# Point mutations in a minibinder designed against HopPmaJ(Pto)

The target is the type III effector HopPmaJ(Pto) from Pseudomonadota, or possibly one domain of it, and the binder is a 93-residue minibinder.

Target sequence: MTDFQQAQTEFLQQLEQDDHVFANTLAFIEQWYDFTPSAFQNGSVANAVDQNQGSCKVFALSQLLELTKEQTLQCFGEHYRDVLATPDVDNHHNLRRVLAEGTGNITFASFPLVVKA

Starting binder sequence: MTVYEAYDALADLLERIIAGEAPGVTEEEVDRYIQEFNRQAVRFQYRQQAAMPEAAGSGERAAELKRQSRELRRMVDRLADLYEQYMELVARQ

The predicted pose of the binder on its target:
């Protein structure tokens, strides 16, 4: 088993833990991928290249690893838990869109993740 | 279609638009080329990740995977630069 396969397995297991935080997801992405900022569309939620780039990373990762809707939401850690606790608040639009509609119809102006050489 | 073919098509289209040599190309058409490249880039990297166990036993396969990753990085960097130039043109209209 390669180092990446082990890290991916451990990352996917950690997603299910109460103490998973968004910084853990960002660290996994930084360890294995080079990131290029991108504008992206998440259903009807438009994101400019200088907006929500943490979400940009997670959504690109979800396509590369074929994450489920739940795994994708779990990548956001404490922000996902906040969204679940506050169903009537008008914030975290990218998360709330995925919660309602899933991970389909997410597109990038430039694909933001390339596996490190 | 391979990621290389998708790259060549998109880069050529953007270069022609930037040079003023592609009248009538719509933003929707450009978006279709972008999404095709992105789909192929995802598939290309998925195949790289699936090949990693076999490469662990072969230095030649490991070197090939690293070369592929560098090639994809070069493509993405070039397309990001072309896209920025394209967007500057769109903003002037």
């Amino acid at each position: 088993m390669t180092d990446f396969q082990q890290a991916q397995t451990e990352f996917l297991q950690q997603l299910e833990q109460d103490d998973h935080v968004f910084a853990n997801t960002l660290a996994f992405i930084e360890q294995w991928y080079d990131f290029t900022p991108s504008a992206f569309q998440n259903g009807s939620v438009a994101n400019a290249v200088d907006q929500n780039q943490g979400s940009c990373k997670v959504f690109a990762l979800s396509q590369l690893l074929e994450l489920t809707k739940e795994q994708t939401l779990q990548c956001f850690g404490e922000h996902y838990r906040d969204v679940l606790a506050t169903p009537d608040v008008d914030n975290h639009h990218n998360l709330r869109r995925v919660l309602a509609e899933g991970t389909g119809n997410i597109t990038f102006a430039s694909f933001p993740l390339v596996v490190k050489a | 279609m391979t990621v290389y073919e998708a790259y060549d098509a998109l880069a050529d289209l953007l270069e022609r638009i930037i040079a003023g040599e592609a009248p009538g190309v719509t933003e929707e058409e450009v978006d279709r080329y972008i999404q095709e490249f992105n789909r192929q880039a995802v598939r290309f990297q998925y195949r790289q990740q699936a090949a990693m166990p076999e490469a662990a036993g072969s230095g030649e396969r490991a070197a090939e995977l690293k070369r592929q990753s560098r090639e994809l990085r070069r493509m993405v960097d070039r397309l990001a630069d072309l896209y920025e130039q394209y967007m500057e043109l769109v903003a002037r209209q």

The binder initially lays its second and third helices against the target's C-terminal stretch, from Thr107 to Ala117. It also reaches the target's Phe4 and Gln5, Tyr33 and Asp34, and Gln63, Leu64 and Glu66. All structures and binding effects described here are computed rather than measured. Each candidate is made from, and compared with, the best design so far, called the template. All mutations are in the binder.

## Asparagine 38 to aspartate

Asn38, in helix 2, hydrogen-bonds to the target backbone at Phe108 and Phe111 and rests against Phe111. The aspartate variant is predicted to engage the target far less strongly than the template does.

The model cannot place this candidate reliably. Aspartate has nearly the same shape as asparagine, but it probably fails to satisfy the target backbone because it lacks the amide's hydrogen-bond donor and brings in a charge.

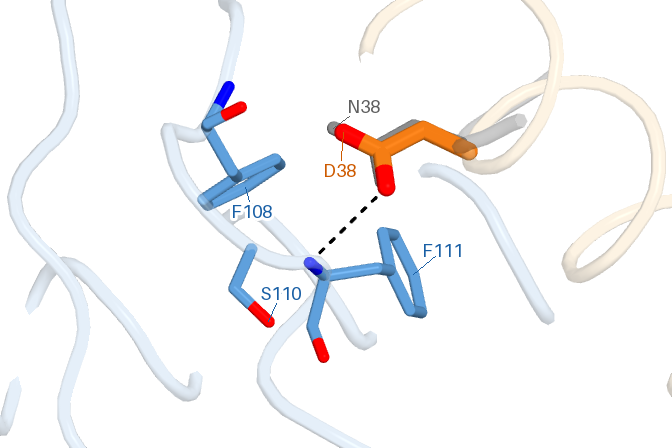
Asparagine 38 to aspartate near the target's Phe108, Ser110 and Phe111, with the old side chain gray, the new one orange and target residues blue. Each close-up shows one of several predicted models, with close polar atoms joined by dashes; the text goes by what most predictions agree on, which may be fewer bonds.

## Serine 69 to glutamate

Ser69, in helix 3, hydrogen-bonds to the backbone of the target's Val115 and touches its Ala117. When it becomes glutamate, predicted affinity falls sharply.

No dependable binding mode emerges. A small hydroxyl can approach the target backbone closely, in a space where a long, charged side chain is unlikely to fit.

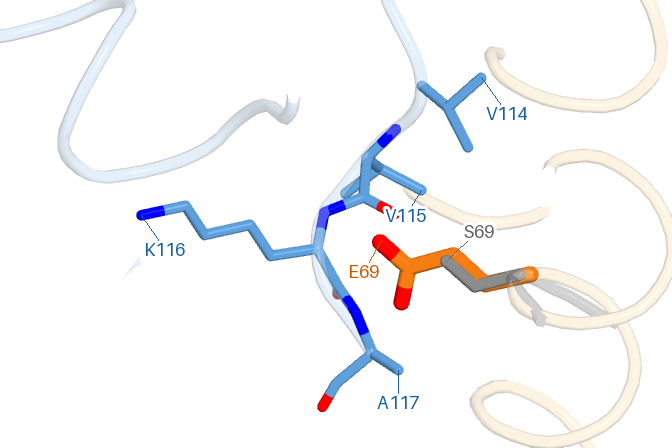
Serine 69 to glutamate, laid onto the earlier design's pose, beside target residues Val114 to Ala117.

## Glutamine 48 to phenylalanine and alanine 80 to phenylalanine

Gln48, in helix 2, grazes the target's Val115, while Ala80, in helix 3, grazes its Ser110. Computationally, the candidate carrying both phenylalanines binds comparably to the template, and neither mutation is kept.

Phe48 lies against the target's Val115 and Phe80 against its Thr36, and the binder's Gln49 gains a hydrogen bond to the backbone of target Leu64. The added contact brings no net benefit, perhaps because both rings sit at the rim of the site.

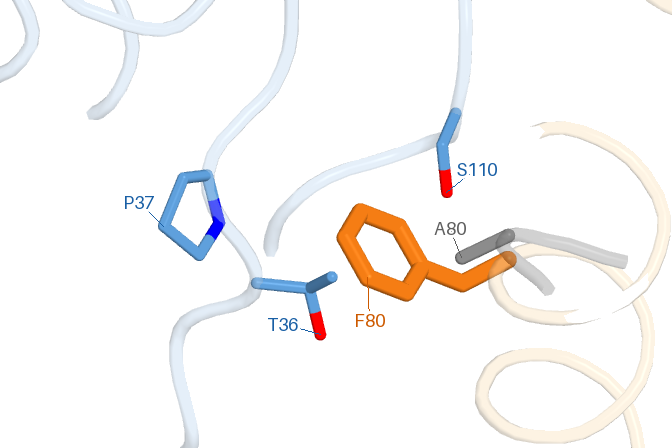
Alanine 80 to phenylalanine near the target's Thr36, Pro37 and Ser110.

## Serine 69 to tyrosine and leucine 72 to glycine

Ser69 bonds to the backbone of the target's Val115, and Leu72, one helical turn away, covers its Val114. With tyrosine and glycine in their places, the binder is expected to bind much less tightly.

Its position on the target becomes uncertain. Tyrosine may crowd the backbone, while glycine removes a hydrophobic contact and tends to destabilize helices, so either could be responsible.

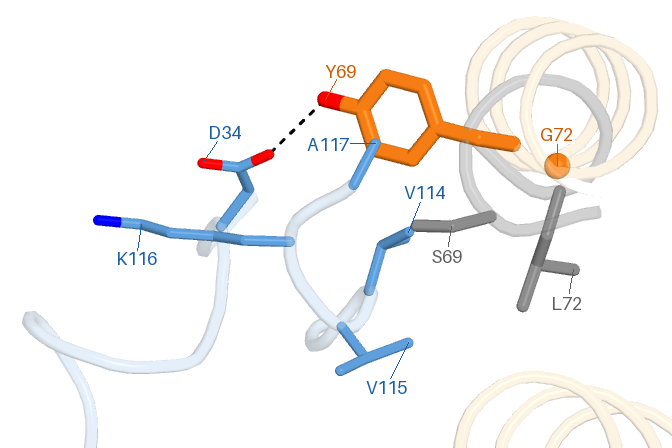
Serine 69 to tyrosine and leucine 72 to glycine, with the target's Asp34 and Val114 to Ala117.

## Aspartate 77 to lysine

Asp77, in helix 3, makes only marginal contact with the target's Thr36. The predicted consequence of a lysine here is that binding improves greatly, and this candidate becomes the template.

Lys77 hydrogen-bonds to that threonine. Elsewhere, the binder's Gln48 settles against target Val115, and its Ser69 loses contact with target Ala117. Lysine's longer reach plausibly explains the new bond, and its positive charge may also suit a surface that includes the target's Asp34.

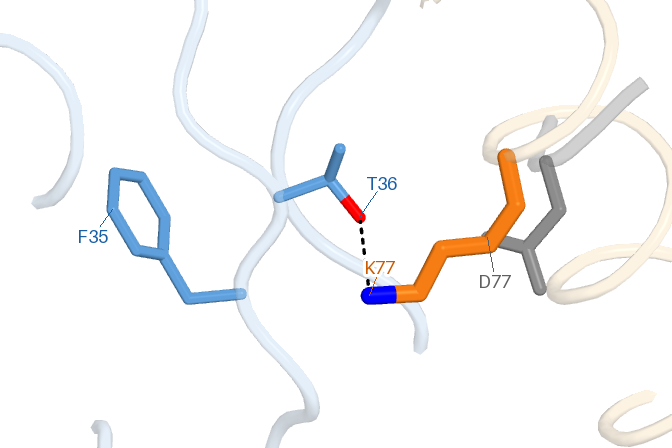
Aspartate 77 to lysine beside the target's Phe35 and Thr36.

## Lysine 66 to glutamate

Lys66, in helix 3, lies against Ala117, the last residue of the target chain. The glutamate variant is predicted to engage the target much less strongly than the template does.

Glu66 only brushes that alanine. Besides the lost packing, repulsion from the terminal carboxylate may contribute, although a longer natural protein would have no such charge there.

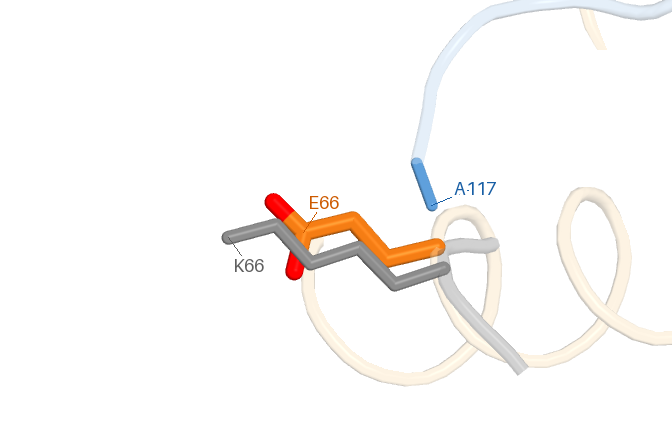
Lysine 66 to glutamate next to the target's Ala117.

## Alanine 80 to arginine

In the template, Ala80 lightly touches the target's Thr36 and Ser110. On mutation to arginine, modelled affinity drops steeply.

Arg80 presses against target Thr36, but the binder's Lys77 loses its hydrogen bond to that residue, and Gln48 leaves target Val115. Bulk alone is an unlikely cause, since phenylalanine is tolerated in the earlier pair. More probably, a second long cation interferes with Lys77.

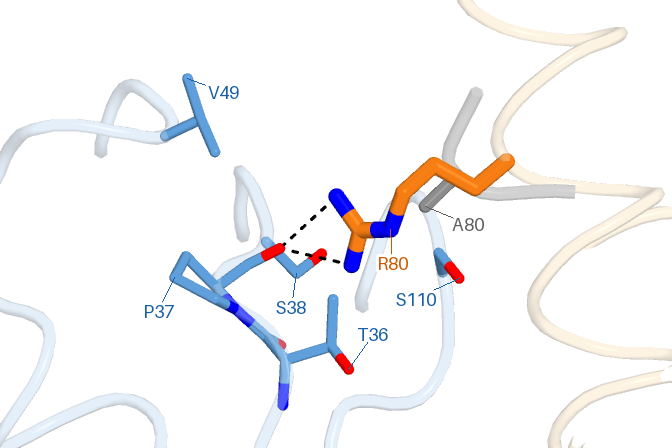
Alanine 80 to arginine among the target's Thr36, Pro37, Ser38, Val49 and Ser110.

## Leucine 72 to tyrosine

Leu72 provides hydrophobic contact with the target's Val114. Computationally, the tyrosine candidate compares very unfavorably with the template.

Tyr72 keeps that contact and hydrogen-bonds to the backbone of target Phe111, while the binder's Ala41 and Gln49 gain contacts with target Phe111 and Val115, respectively. However, the binder's Asn38 loses both its bond and its packing with Phe111, and Gln45 loses its bond to target Leu113. The larger ring appears to disrupt interactions worth more than those it creates.

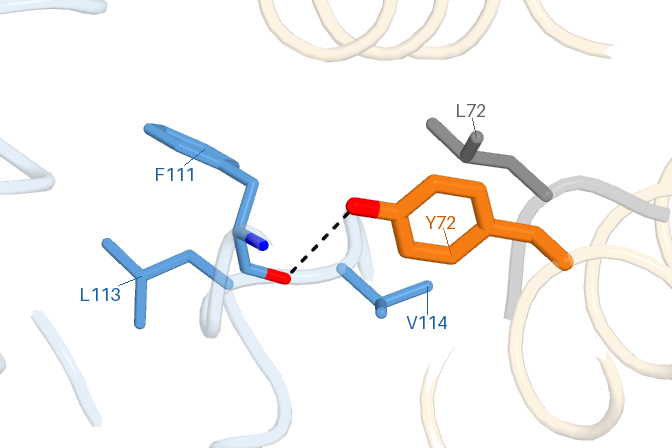
Leucine 72 to tyrosine with the target's Phe111, Leu113 and Val114.

## Valine 42 to alanine and serine 69 to aspartate

Val42, in helix 2, nestles among the target's Gln63, Leu64 and Phe111, and Ser69 bonds to the backbone of its Val115. With alanine and aspartate substituted, the binder is expected to bind far less tightly.

The model finds no convincing arrangement for the complex. Alanine could leave a cavity, and aspartate cannot donate a hydrogen bond as serine does, but the pair does not separate these effects.

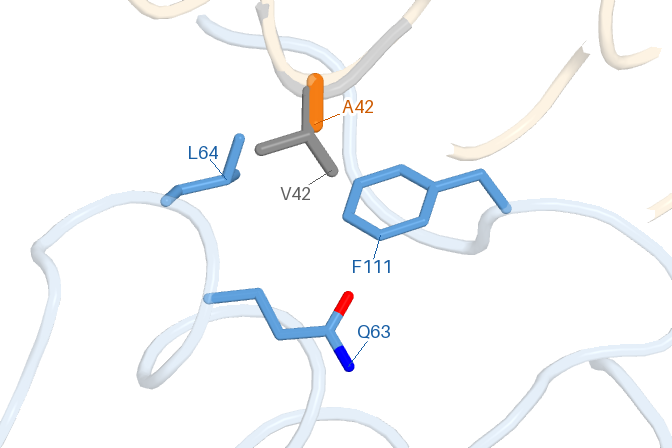
Valine 42 to alanine, laid onto the earlier design's pose, near the target's Gln63, Leu64 and Phe111.

## Leucine 65 to valine

The binder's Leu65, in helix 3, just reaches the target's Ala117. When valine replaces it, computed binding worsens.

Val65 makes the same faint contact, so the interface offers no explanation. One possibility is that valine, branched at its β-carbon, supports the helix less well than leucine.

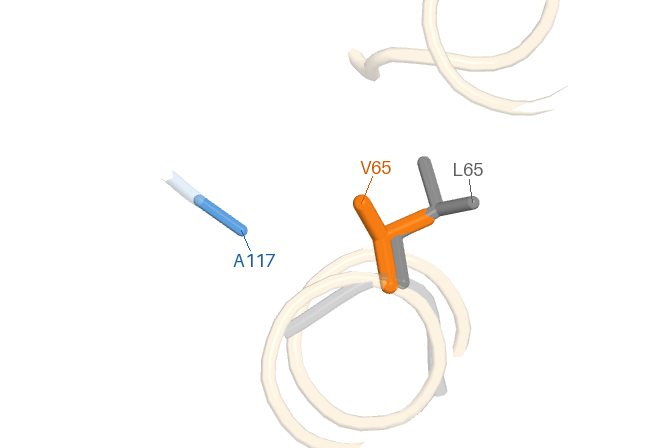
Leucine 65 to valine near the target's Ala117.

## Asparagine 38 to alanine

Asn38 links the binder to the target backbone at Phe108 and Phe111. The alanine variant is predicted to engage the target far more weakly than the template does.

As with aspartate, the binder cannot be positioned with confidence. Alanine adds no charge, which suggests that losing the amide is damaging in itself.

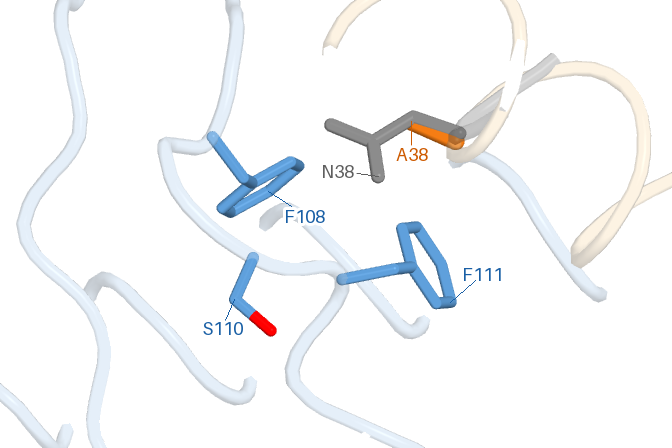
Asparagine 38 to alanine, laid onto the earlier design's pose, with the target's Phe108, Ser110 and Phe111.

## Glutamine 45 to aspartate

Gln45, in helix 2, contacts the target's Leu64 and Val114 and hydrogen-bonds to its backbone at Leu113 and Val115. With the change to aspartate, predicted affinity falls.

Asp45 retains the packing and the Val115 bond, and now also lies against Val115, but the Leu113 bond disappears. The binder's Gln49 gains packing with target Tyr33 and Val115, whereas Val42 releases target Gln63 and Lys77 loses its bond to target Thr36. A short carboxylate probably cannot reproduce the way glutamine both donates and accepts bonds along the strand.

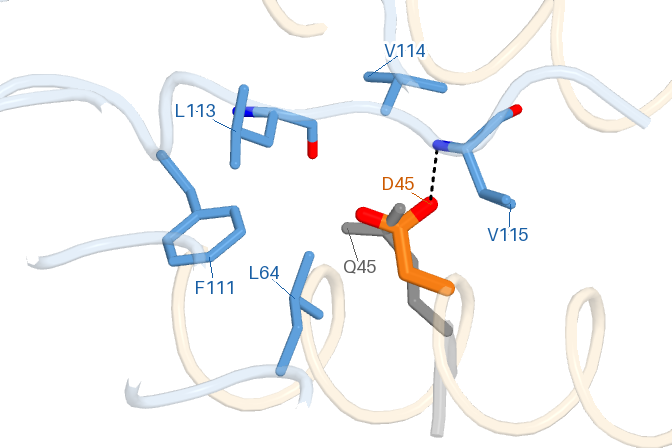
Glutamine 45 to aspartate with the target's Leu64, Phe111, Leu113, Val114 and Val115.

## Alanine 80 to serine

Ala80 sits at the fringe of the target's Thr36 and Ser110. Computationally, the serine candidate binds about as well as the template, which is retained.

Ser80 skims the same residues and target Pro37 without forming a hydrogen bond. A small, neutral side chain presumably leaves the binder's Lys77 undisturbed.

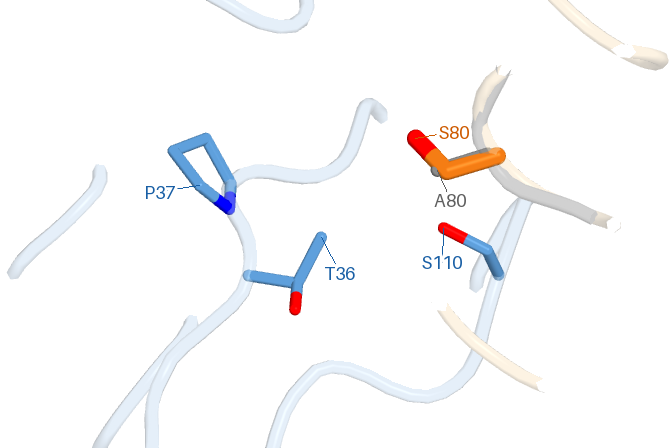
Alanine 80 to serine near the target's Thr36, Pro37 and Ser110.

## Methionine 52 to lysine and leucine 79 to lysine

Met52, in helix 2, rests on the target's Phe4, and Leu79, in helix 3, grazes its Ser110. With lysine at both positions, the binder is expected to bind much less tightly.

Lys52 has no persistent target contact, while Lys79 bonds to the backbone of target Ala109. The binder's Ile34 and Tyr83 come away from that alanine, and Lys77 loses its bond to target Thr36. New contacts from the binder's Gln49 to target Tyr33 and Val115, and from Ser69 to target Ala117, do not compensate. Lost hydrophobic packing at both ends of the site is a likely cause, though neither mutation is isolated.

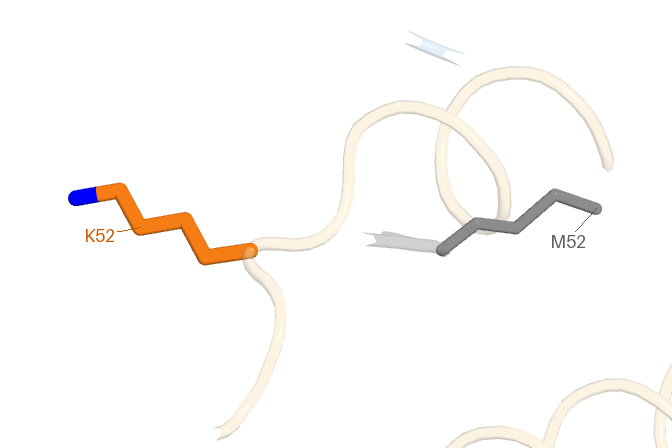
Methionine 52 to lysine, with the old binder laid onto the new pose and no target residue close enough to be drawn.

## Serine 69 to asparagine

The template's Ser69 hydrogen-bonds to the backbone of target Val115. On substitution with asparagine, predicted binding deteriorates severely.

Once more the model settles on no reliable complex. Asparagine is neutral and can donate hydrogen bonds, so size and geometry seem the best explanation for all the replacements tried here, each of which is larger than serine.

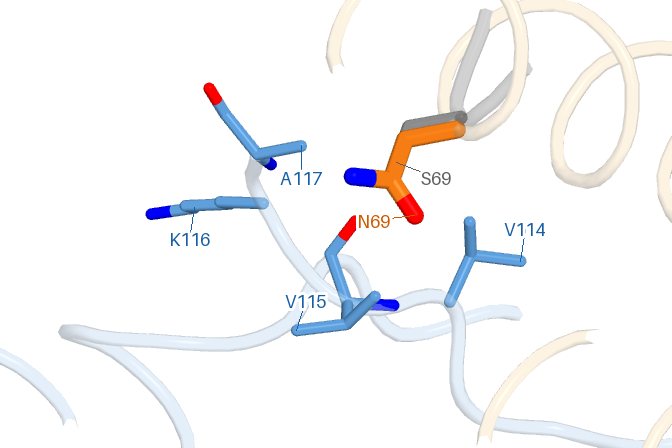
Serine 69 to asparagine, laid onto the earlier design's pose, beside target residues Val114 to Ala117.

## Leucine 79 to isoleucine

Leu79 has only glancing contact with the target's Ser110. The isoleucine variant is predicted to engage the target about as strongly as the template does, and it is not carried forward.

Ile79 brushes the target's Ala109 and Ser110. This peripheral position apparently accepts either hydrophobic shape.

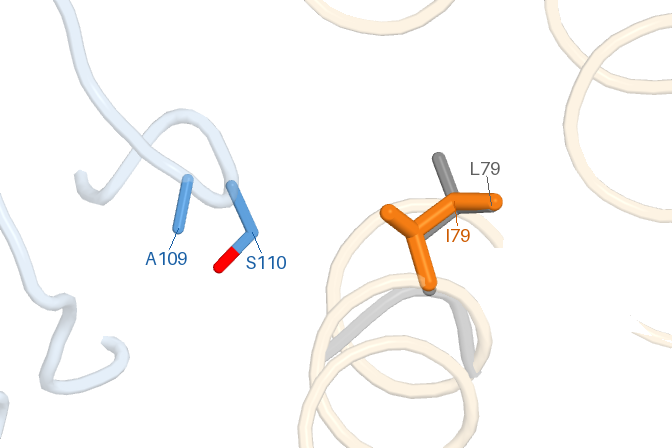
Leucine 79 to isoleucine near the target's Ala109 and Ser110.

## Leucine 65 to isoleucine

The binder's Leu65 makes slight contact with the target's Ala117. When it becomes isoleucine, modelled affinity declines.

That contact is unchanged, but the binder's Gln48 leaves target Val115 and Lys77 loses its bond to target Thr36. Isoleucine shares valine's β-branch, so both may subtly alter how helix 3 sits.

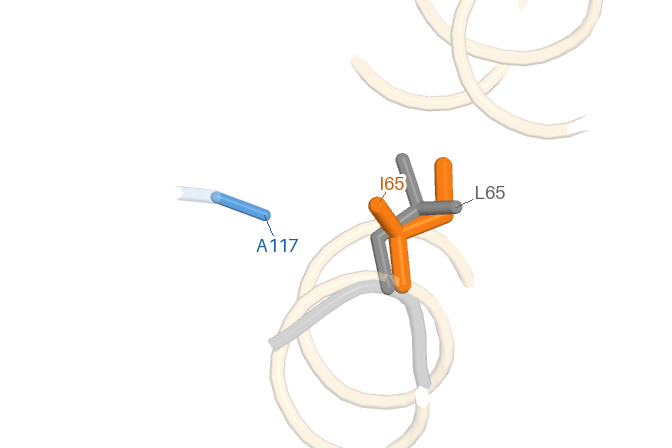
Leucine 65 to isoleucine near the target's Ala117.

## Aspartate 31 to glutamate and glutamine 49 to methionine

Both positions are in helix 2. Asp31 has no lasting target contact, whereas Gln49 touches the target's Phe4 and hydrogen-bonds to its Tyr33 and the backbone of its Leu64. Computationally, the candidate carrying glutamate and methionine compares favorably with the template and replaces it.

Glu31 only grazes target Thr107. Met49 gives up the hydrogen bonds and fits among the target's Phe4, Tyr33, Leu64, Leu65 and Val115. A flexible, nonpolar side chain plausibly suits this hydrophobic pocket, but the gain cannot be assigned to either mutation alone.

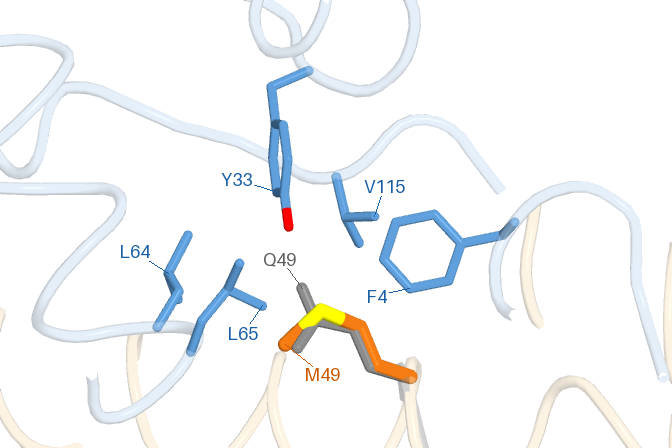
Glutamine 49 to methionine among the target's Phe4, Tyr33, Leu64, Leu65 and Val115.

## The resulting design and its interface

The best design overall carries aspartate 31 to glutamate, glutamine 49 to methionine and aspartate 77 to lysine. It is predicted to bind far better than the starting design, with a confidently modelled interface.

Final binder sequence: MTVYEAYDALADLLERIIAGEAPGVTEEEVERYIQEFNRQAVRFQYRQMAAMPEAAGSGERAAELKRQSRELRRMVKRLADLYEQYMELVARQ

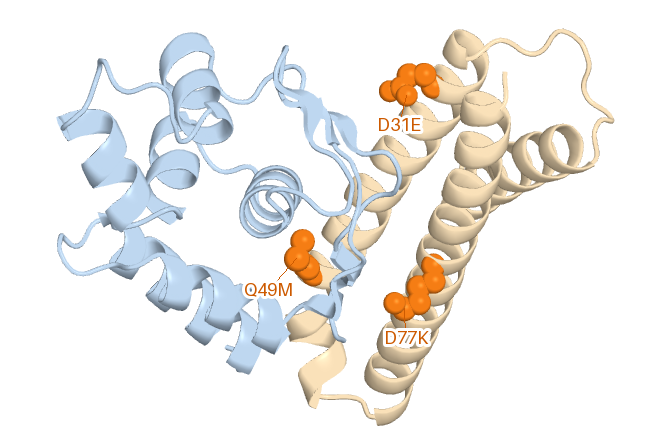
The whole final complex, with the target pale blue, the binder pale orange and side chains that differ from the start shown as orange spheres.

The predictions favor a binder that satisfies the exposed backbone of the target's C-terminal stretch with precisely sized, neutral polar groups. These are asparagine at binder position 38 for target Phe108 and Phe111, glutamine at 45 for Leu113 and Val115, and serine at 69 for Val115.

Around these, the favored design places nonpolar side chains: Leu72 on target Val114, Val42 by target Leu64 and Phe111, Met49 in the pocket beside target Tyr33, and Met52 on target Phe4. Evidence for the last three comes only from paired mutations. The binder's Ile34 and Tyr83 cover target Ala109, and Arg73 forms a salt bridge with target Asp34, though none of these is mutated. Lysine is preferred over an acidic residue at binder positions 66 and 77, although the Lys77 bond to target Thr36 is not evident in the final model.

The predictions disfavor acidic replacements at binder positions 38 and 45, larger residues at 69, tyrosine at 72, β-branched residues at 65, and arginine at 80 alongside Lys77. Modest changes at the rim, such as isoleucine at 79 or serine at 80, are tolerated, but added contacts are not expected to help when they displace the hydrogen bonds to the target backbone.